# Antibody substitutions against a Phyllobacterium DUF7662 protein

The target was a DUF7662 domain-containing protein from Phyllobacterium, of which the sequence used may be a single domain. The site comprised a helix bearing acidic side chains, the strand leading into it and nearby loops.

Target sequence: MTKYAGLTDYLKRRTEGELTLTFDEIAAIINGYLPKSAEQSQYWEDAAKMCAGHKASQRAGYKTYLVHGNDKVRFIRS

Starting antibody Fv: VH: QVQLVQSGAEVKKPGASVKVSCKAFGYTFTSYVMHWVRQAPGQGLEWVGWISPQYGDTRYAQKFQGRVTMTRDTSISTAYMELSRLRSDDTAVYYCARSLRGMYAILASWGQGTMVTVSS VL: DIQMTQSPSSVSASVGDRVTIACQASQYIDDRLNWYQQRPGKAPQLLIYAADTLHSGVPSRFSGSGSGTDFTLTINSLQPEDFATYYCQQVYKGRVTFGGGTKLEIK

This is the structural model for those sequences.
């Protein structure tokens, strides 16, 4: 949970209504690896899965969508 | 094929600054974090930090905080590392390196290295 | 920062030998440990990541094991091209650290 606080903090500092982060960028922001499940759209798009990267993004007010190639995540302010 | 091509060797005096470049080929430059690692002659590897080229975010090793600045020019797919207030113990080969996709700091692709010599 | 201690600092061995190199972390790092090979005058090259996963193109005589704080790199049946310096690297914390290196020498 504490490593994903970095993602929440990063996103709260953004002012864009939409941005894209690559898996490399997210990994660097959280100081770690994304799990293999993050390569599946459900990880980012299904709130019922309770995935840590998804929850951290929601805390910052963003919806998340996995983008083609499974190497980018689209963050849309809701 | 990924290729990282670095600028040539530099000789500097103590107190000066040096800026090393790393031009990326064979991949989308803004999609991958770029790391910098140095190696003093006869010594081990030492991580300097990373830059994310898309938005310019950085993280530096504590010992370099305040002396290192990493930047990039996305129009020419080039990352830069600038080290200021040089000392003789900054003499080292400086490498840029790119990680495996989505795997923090697993450094699969390396530049050829840039020798920086600091002597009076 | 997490300190990485490699042992031995150097080792002499013959072609065909089996060599084991150890790396110890100052605190728990899960499996977040990588191994690099560096030949003289060359940039390092990735061998193993996530403690035990061989990087693409690395010969199967290389293997890694361990988790937590204690890790090993094993080279079975040494070849002439394996005489190099080996570094471990932790990536558990955002500030990366390397071990001091192990120089593998012929004889």
């Amino acid at each position: 949970m504490t490593k994903y606080a970095g993602l929440t903090d990063y996103l709260k500092r953004r002012t864009e209504g939409e941005l894209t982060l690559t898996f490399d960028e997210i990994a660097a922001i959280i100081n770690g690896y994304l799990p293999k499940s993050a390569e599946q759209s459900q990880y980012w798009e299904d709130a019922a899965k309770m995935c840590a990267g998804h929850k951290a993004s929601q805390r910052a007010g963003y919806k998340t969508y996995l983008v083609h190639g499974n190497d980018k995540v689209r963050f849309i302010r809701s | 094929q990924v290729q990282l091509v670095q600028s040539g060797a530099e000789v500097k005096k103590p107190g000066a600054s040096v800026k090393v470049s790393c031009k990326a080929f064979g991949y989308t430059f803004t999609s991958y974090v770029m790391h910098w690692v140095r190696q003093a002659p006869g010594q081990g590897l030492e991580w300097v930090g990373w830059i994310s080229p898309q938005y310019g975010d950085t993280r530096y090793a504590q010992k370099f905080q305040g002396r290192v600045t990493m930047t990039r020019d996305t129009s020419i797919s080039t990352a830069y590392m600038e080290l200021s207030r040089l000392r003789s113990d900054d003499t080292a080969v400086y490498y840029c390196a790119r990680s495996l996709r989505g795997m923090y700091a697993i450094l699969a692709s390396w530049g050829q290295g840039t020798m920086v010599t600091v002597s009076s | 920062d997490i300190q990485m201690t490699q042992s031995p600092s150097s080792v002499s061995a013959s072609v065909g030998d089996r060599v084991t190199i150890a790396c110890q972390a100052s605190q728990y790092i899960d499996d977040r440990l990588n191994w690099y090979q560096q030949r003289p005058g060359k940039a390092p090259q990735l061998l193993i990541y996530a403690a035990d996963t061989l990087h693409s193109g690395v010969p199967s005589r290389f293997s890694g094991s361990g988790s937590g704080t204690d890790f090993t790199l094993t080279i079975n049946s040494l070849q002439p091209e394996d005489f190099a310096t080996y570094y471990c690297q932790q990536v558990y914390k955002g500030r990366v650290t390397f071990g001091g290196g192990t120089k593998l020498e012929i004889k």

Antibody residues carry H: for the heavy chain or L: for the light chain, and unprefixed residues belong to the target. Numbering is sequential along each chain. All structures were computed, and each reported effect rests on a model's assessment of the predicted interface, not on measurement.

In the starting design, which served as the first lead, CDR-H2 lay against Thr20, Glu25 and Ala28. CDR-H3 reached Asp24 and Asp71, while CDR-L1 met Tyr33.

## Step 1: H:isoleucine 106 to valine

H:Ile106, in CDR-H3, had no steady contact with the target and was shortened to valine. The valine form was predicted to perform better than the starting design and became the current lead.

H:Val106 rested against Tyr33, as did H:Met103, and H:Tyr104 reached Asn31. Removing one carbon may have let the loop settle closer to the aromatic ring.

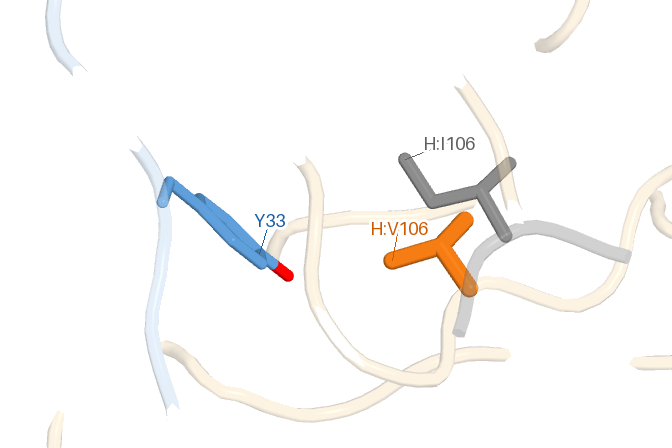
H:isoleucine 106 to valine beside Tyr33, with the old side chain gray, the new one orange and the target blue. Throughout, dashed lines are the polar contacts of just the one model drawn; the description keeps to bonds found in a majority of the models.

## Step 2: H:aspartate 57 to isoleucine, H:arginine 101 to tyrosine

Isoleucine replaced H:Asp57 of CDR-H2, which hydrogen-bonded to Tyr10. Tyrosine replaced H:Arg101 of CDR-H3, which touched Phe23 and formed salt bridges with Glu39 and Asp71. In the prediction, the binder bearing both fell far short of the current lead.

The model could not place this variant reliably. Losing a positive charge between two acidic residues was a plausible cause, but neither substitution was tested alone.

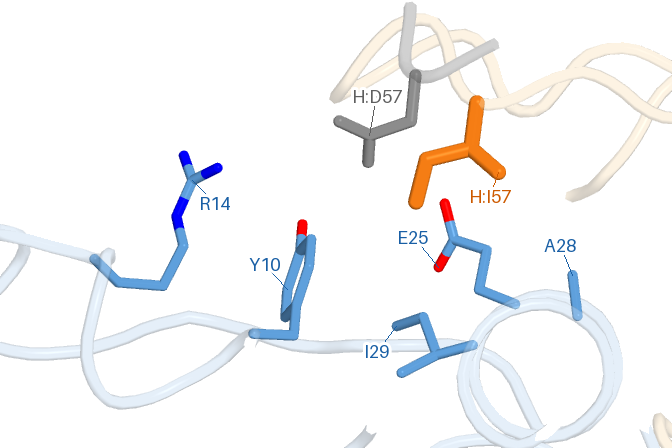
H:aspartate 57 to isoleucine, with Tyr10, Arg14 and Glu25.

## Step 3: H:glutamine 54 to asparagine, H:aspartate 57 to isoleucine

H:Gln54 of CDR-H2, hydrogen-bonded to Glu25 and the Thr20 backbone, became asparagine, while H:Asp57, the partner of Tyr10, again became isoleucine. The prediction marked this as probably a worse binder than the current lead.

H:Asn54 kept both bonds, but H:Ile57 lost Tyr10, and H:Arg59 lost its bonds to Asn31 and the Ala28 backbone. The aspartate may have helped position that arginine.

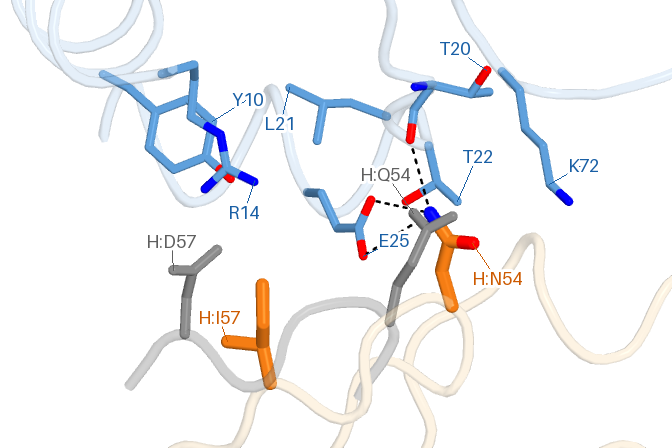
H:glutamine 54 to asparagine and H:aspartate 57 to isoleucine, with Tyr10, Thr20 and Glu25.

## Step 4: H:tyrosine 104 to phenylalanine, L:alanine 50 to leucine

Phenylalanine replaced H:Tyr104, which lay across Ala27, Ala28, Asn31 and Gly32, and leucine replaced L:Ala50 of CDR-L2, which grazed Tyr33. Swapping them in left predicted binding about the same, so the current lead stayed.

H:Phe104 retained most of the packing and a backbone bond to Gly32, suggesting that the hydroxyl was dispensable. Tyr33 gained a hydrogen bond from L:Arg32 but lost contact with H:Val106.

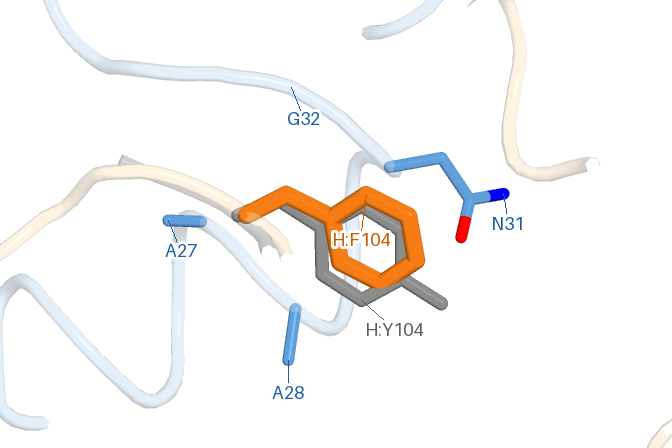
H:tyrosine 104 to phenylalanine, with Ala27, Ala28, Asn31 and Gly32.

## Step 5: L:arginine 32 to tyrosine, L:threonine 53 to serine

L:Arg32 of CDR-L1, which touched Tyr33 and sat near the similarly charged Lys3, became tyrosine. L:Thr53 of CDR-L2, without a steady target contact, became serine. This form was predicted to perform better than the current lead and replaced it.

L:Tyr32 covered Gly32 and Tyr33, whereas L:Ser53 remained off the interface. Broader packing and relief of charge repulsion were likely reasons, although the serine's share could not be separated.

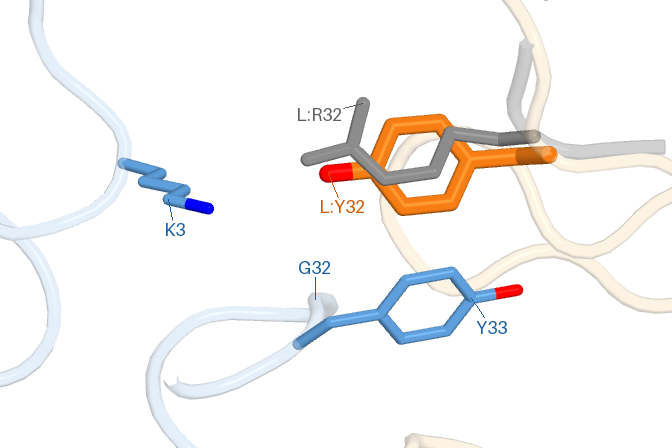
L:arginine 32 to tyrosine, with Lys3, Gly32 and Tyr33.

## Step 6: H:tyrosine 55 to serine

Serine replaced H:Tyr55 of CDR-H2, which leaned on Leu21 and hydrogen-bonded to the Thr20 backbone. The modelled binder performed like the current lead and was not retained.

H:Ser55 bonded to Glu25 through both backbone and side chain, while H:Gln54 and H:Ser31 lost their hydrogen bonds to the target. The gains and losses apparently cancelled.

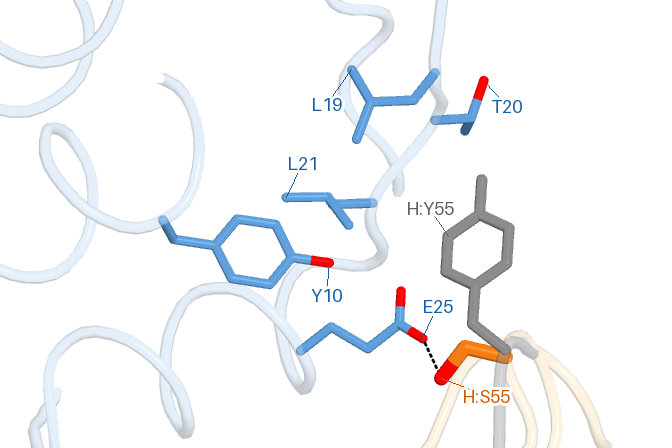
H:tyrosine 55 to serine, with Thr20, Leu21 and Glu25.

## Step 7: H:arginine 101 to tyrosine, H:glycine 102 to valine

H:Arg101, which paired with Glu39 and touched Asp71, became tyrosine. H:Gly102, whose backbone bonded to Asp24 and Leu34, became valine. The computed verdict was a probably far worse binder than the current lead.

No dependable arrangement of the complex emerged, as with the earlier variant containing H:Tyr101. Besides the lost charge, a branched side chain may have crowded a place where glycine let the backbone approach closely.

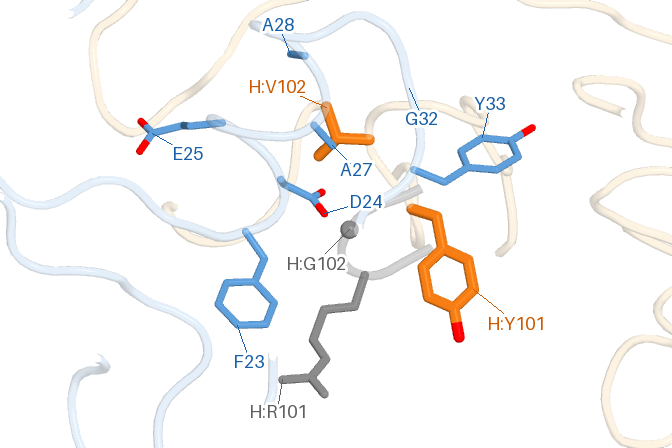
H:glycine 102 to valine and H:arginine 101 to tyrosine, laid onto the earlier design's pose near Phe23, Asp24 and Tyr33.

## Step 8: H:glutamine 54 to asparagine, H:methionine 103 to histidine

Asparagine replaced H:Gln54, the partner of Thr20 and Glu25, and histidine replaced H:Met103, which lay against Tyr33. Swapping in the pair gave a weaker predicted binder than the current lead.

Both new residues kept those contacts, but the backbone bonds from H:Gly102 to Leu34, H:Tyr104 to Gly32 and H:Ser31 to Thr22 disappeared. CDR-H3 may have shifted, though either substitution could have been responsible.

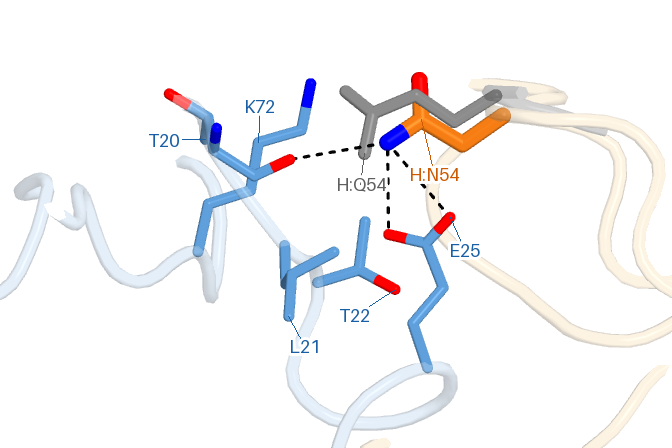
H:glutamine 54 to asparagine, with Thr20, Thr22 and Glu25.

## Step 9: H:serine 31 to aspartate

H:Ser31 of CDR-H1, bonded through its backbone to Thr22, became aspartate. Against the target, this form was predicted to perform worse than the current lead.

H:Asp31 kept that bond and gained a salt bridge with Lys72, but also sat close to Asp71. Elsewhere, L:Tyr32 lost Gly32. Repulsion between the carboxylates may have outweighed the new ion pair, a reason to inspect every neighbour of an added charge.

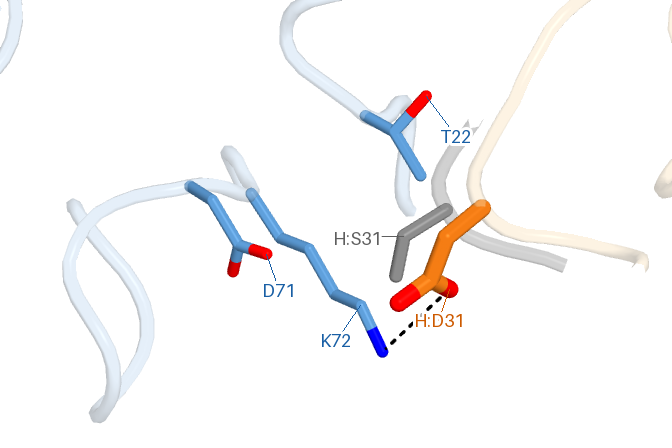
H:serine 31 to aspartate, with Thr22, Asp71 and Lys72.

## Step 10: H:glutamine 54 to tyrosine

Tyrosine replaced H:Gln54, which hydrogen-bonded to Glu25 and the Thr20 backbone. The binder bearing it underperformed the current lead in the prediction.

The ring lay against Thr20, Thr22 and Lys72 but made neither hydrogen bond. Extra packing seemed a poor exchange for polar contacts here.

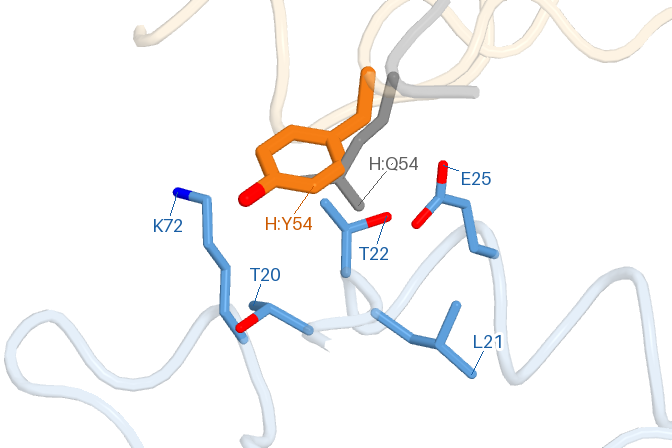
H:glutamine 54 to tyrosine, with Thr20, Thr22, Glu25 and Lys72.

## Step 11: L:tyrosine 32 to leucine, L:lysine 93 to leucine

Leucines replaced L:Tyr32, which covered Gly32 and Tyr33, and L:Lys93 of CDR-L3, which only brushed Asn31. By prediction, this was probably a much poorer binder than the current lead.

L:Leu32 kept Tyr33 but lost Gly32, and L:Leu93 remained marginal. A flat ring may suit the exposed backbone at a glycine better, but this small contact change did not fully explain so large a drop.

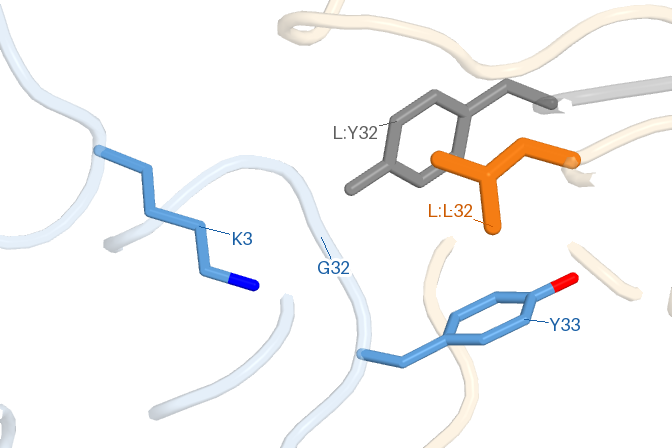
L:tyrosine 32 to leucine, with Lys3, Gly32 and Tyr33.

## Step 12: H:serine 99 to histidine, L:asparagine 34 to tryptophan

H:Ser99 of CDR-H3, hydrogen-bonded to Asp24, became histidine, and L:Asn34 of CDR-L1, which scarcely reached Tyr33, became tryptophan. Swapping in both left predicted binding far weaker than the current lead's.

H:His99 touched Asp24 without bonding to it, L:Trp34 found no steady target contact, and H:Val106 lost Tyr33. Either larger side chain may have crowded the base of CDR-H3.

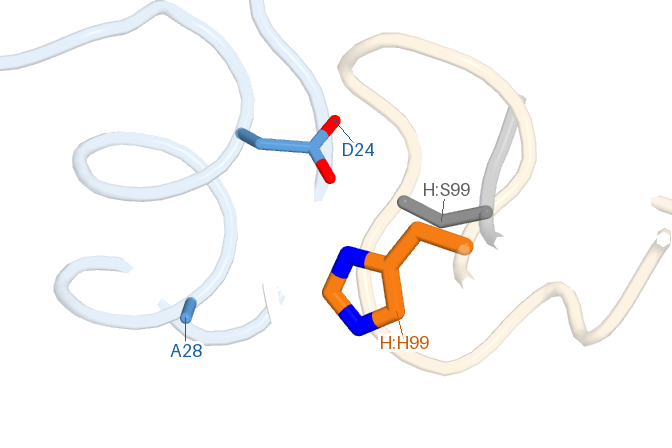
H:serine 99 to histidine, with Asp24 and Ala28.

## Step 13: H:glutamine 54 to histidine, L:alanine 50 to lysine

Histidine replaced H:Gln54, still bonded to Thr20 and Glu25, and lysine replaced L:Ala50, at the edge of Tyr33. This form was predicted to perform better than the current lead, and both substitutions were carried forward.

H:His54 gave up the Thr20 bond but, unlike tyrosine, preserved the one to Glu25. L:Lys50 lay against Tyr33. Its longer reach plausibly helped, although neither substitution was isolated.

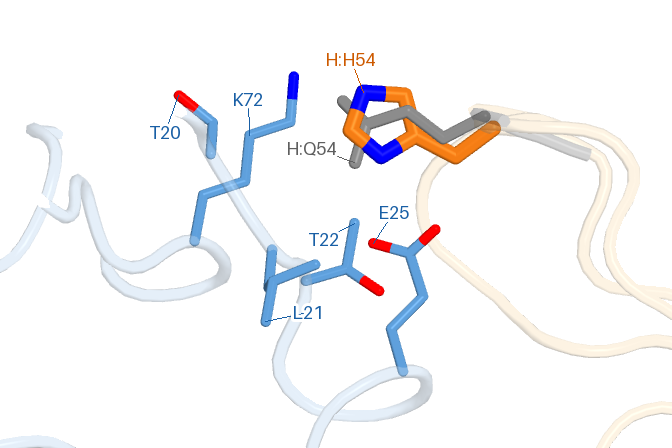
H:glutamine 54 to histidine, with Thr20, Thr22 and Glu25.

## Step 14: H:aspartate 57 to isoleucine, L:lysine 50 to alanine

H:Asp57, by now only skimming Tyr10, became isoleucine, and L:Lys50, resting on Tyr33, reverted to alanine. The modelled binder greatly underperformed the current lead.

L:Ala50 did not hold Tyr33, and H:Gly102 lost its bond to Leu34. As in step 3, H:Arg59 released Ala28 and Asn31, strengthening the inference that H:Asp57 played an indirect, supporting role.

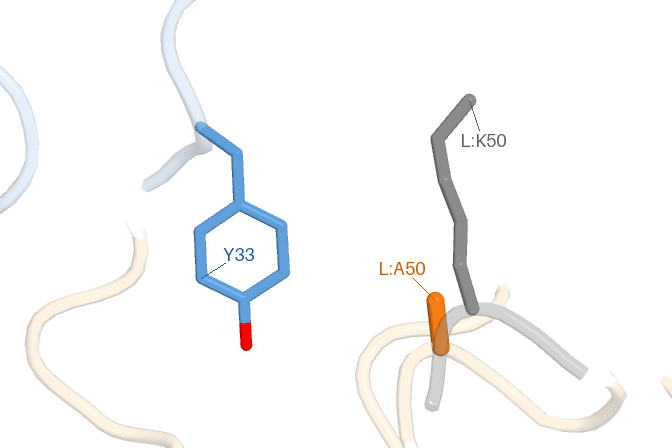
L:lysine 50 to alanine, with Tyr33.

## Step 15: H:leucine 100 to histidine, H:valine 106 to alanine

Within CDR-H3, histidine replaced H:Leu100, which grazed Asp24, and alanine replaced H:Val106, which touched Tyr33. The prediction pointed to a probably far worse binder than the current lead.

H:His100 remained peripheral, H:Ala106 lost Tyr33, and H:Tyr104 lost its backbone bond to Gly32. Alanine may have been too small where isoleucine had been too large, though the histidine could also have disturbed the loop.

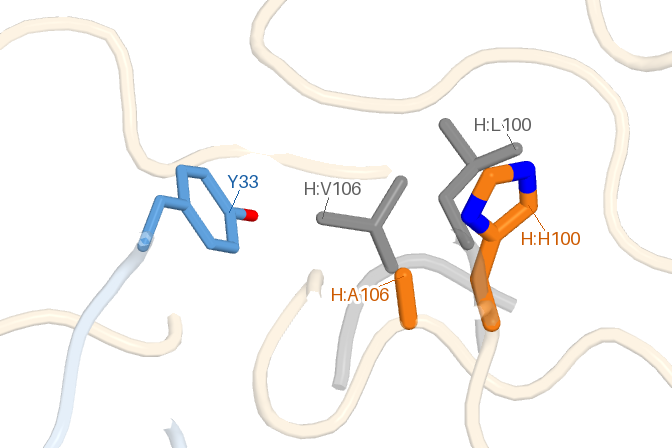
H:valine 106 to alanine and H:leucine 100 to histidine, with Tyr33.

## Step 16: H:arginine 101 to lysine

Lysine replaced H:Arg101, which touched Phe23 and Asp71, formed a salt bridge with Glu39 and bonded to the Asn70 backbone. Swapping it in gave a stronger predicted binder than the current lead, and it was kept.

H:Lys101 preserved those interactions and added packing against Glu39, while H:Ser31 gained a bond to Lys72. The compact ammonium group perhaps fitted this acidic patch better than arginine's broad guanidinium.

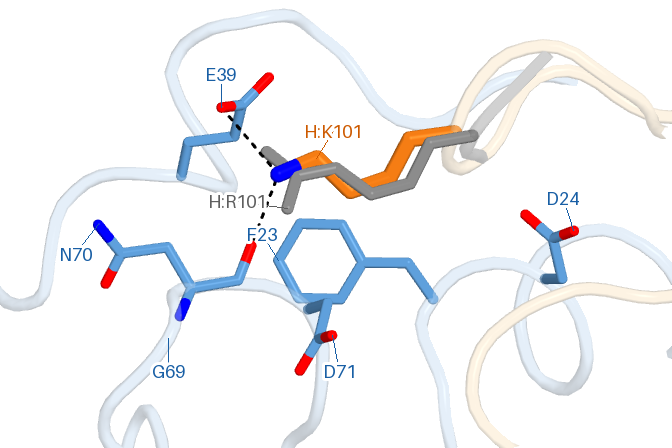
H:arginine 101 to lysine, with Phe23, Glu39, Asn70 and Asp71.

## The resulting design

The best design came from step 16 and was predicted to bind far better than the start. It differed by H:His54, H:Lys101, H:Val106, L:Tyr32, L:Lys50 and L:Ser53.

Final sequence: VH: QVQLVQSGAEVKKPGASVKVSCKAFGYTFTSYVMHWVRQAPGQGLEWVGWISPHYGDTRYAQKFQGRVTMTRDTSISTAYMELSRLRSDDTAVYYCARSLKGMYAVLASWGQGTMVTVSS VL: DIQMTQSPSSVSASVGDRVTIACQASQYIDDYLNWYQQRPGKAPQLLIYKADSLHSGVPSRFSGSGSGTDFTLTINSLQPEDFATYYCQQVYKGRVTFGGGTKLEIK

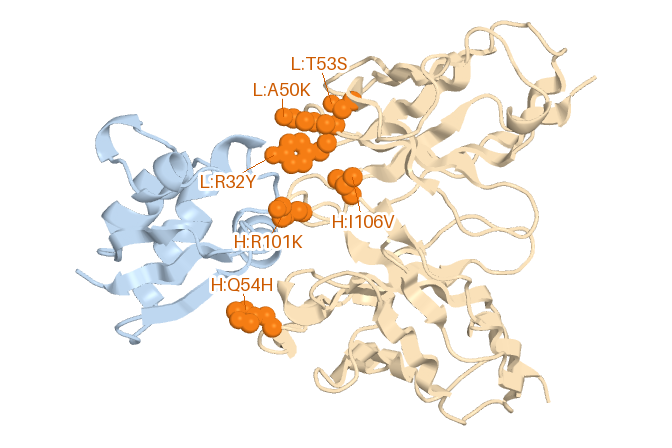
The whole final complex, with the target pale blue, the binder pale orange and side chains differing from the start as orange spheres.

## What this target wants from a binder

On the acidic surface, the predictions favored a positive charge at H:101, preferably lysine, and a hydrogen-bond partner for Glu25 at H:54, such as histidine. Small residues, H:Ser99 and H:Gly102, met Asp24. Around Tyr33, the favored designs combined valine at H:106, methionine at H:103, an aromatic ring at L:32 and lysine at L:50. Serine at H:55 and phenylalanine at H:104 appeared tolerable.

The predictions argued against aspartate at H:31 and tyrosine at H:54. Less certainly, because the substitutions came in pairs, they disfavored tyrosine at H:101, isoleucine at H:57 and added bulk at H:99, H:102 or L:34. They favored keeping H:Arg59 bonded to Ala28 and Asn31, and the CDR-H3 backbone bonded to Gly32 and Leu34.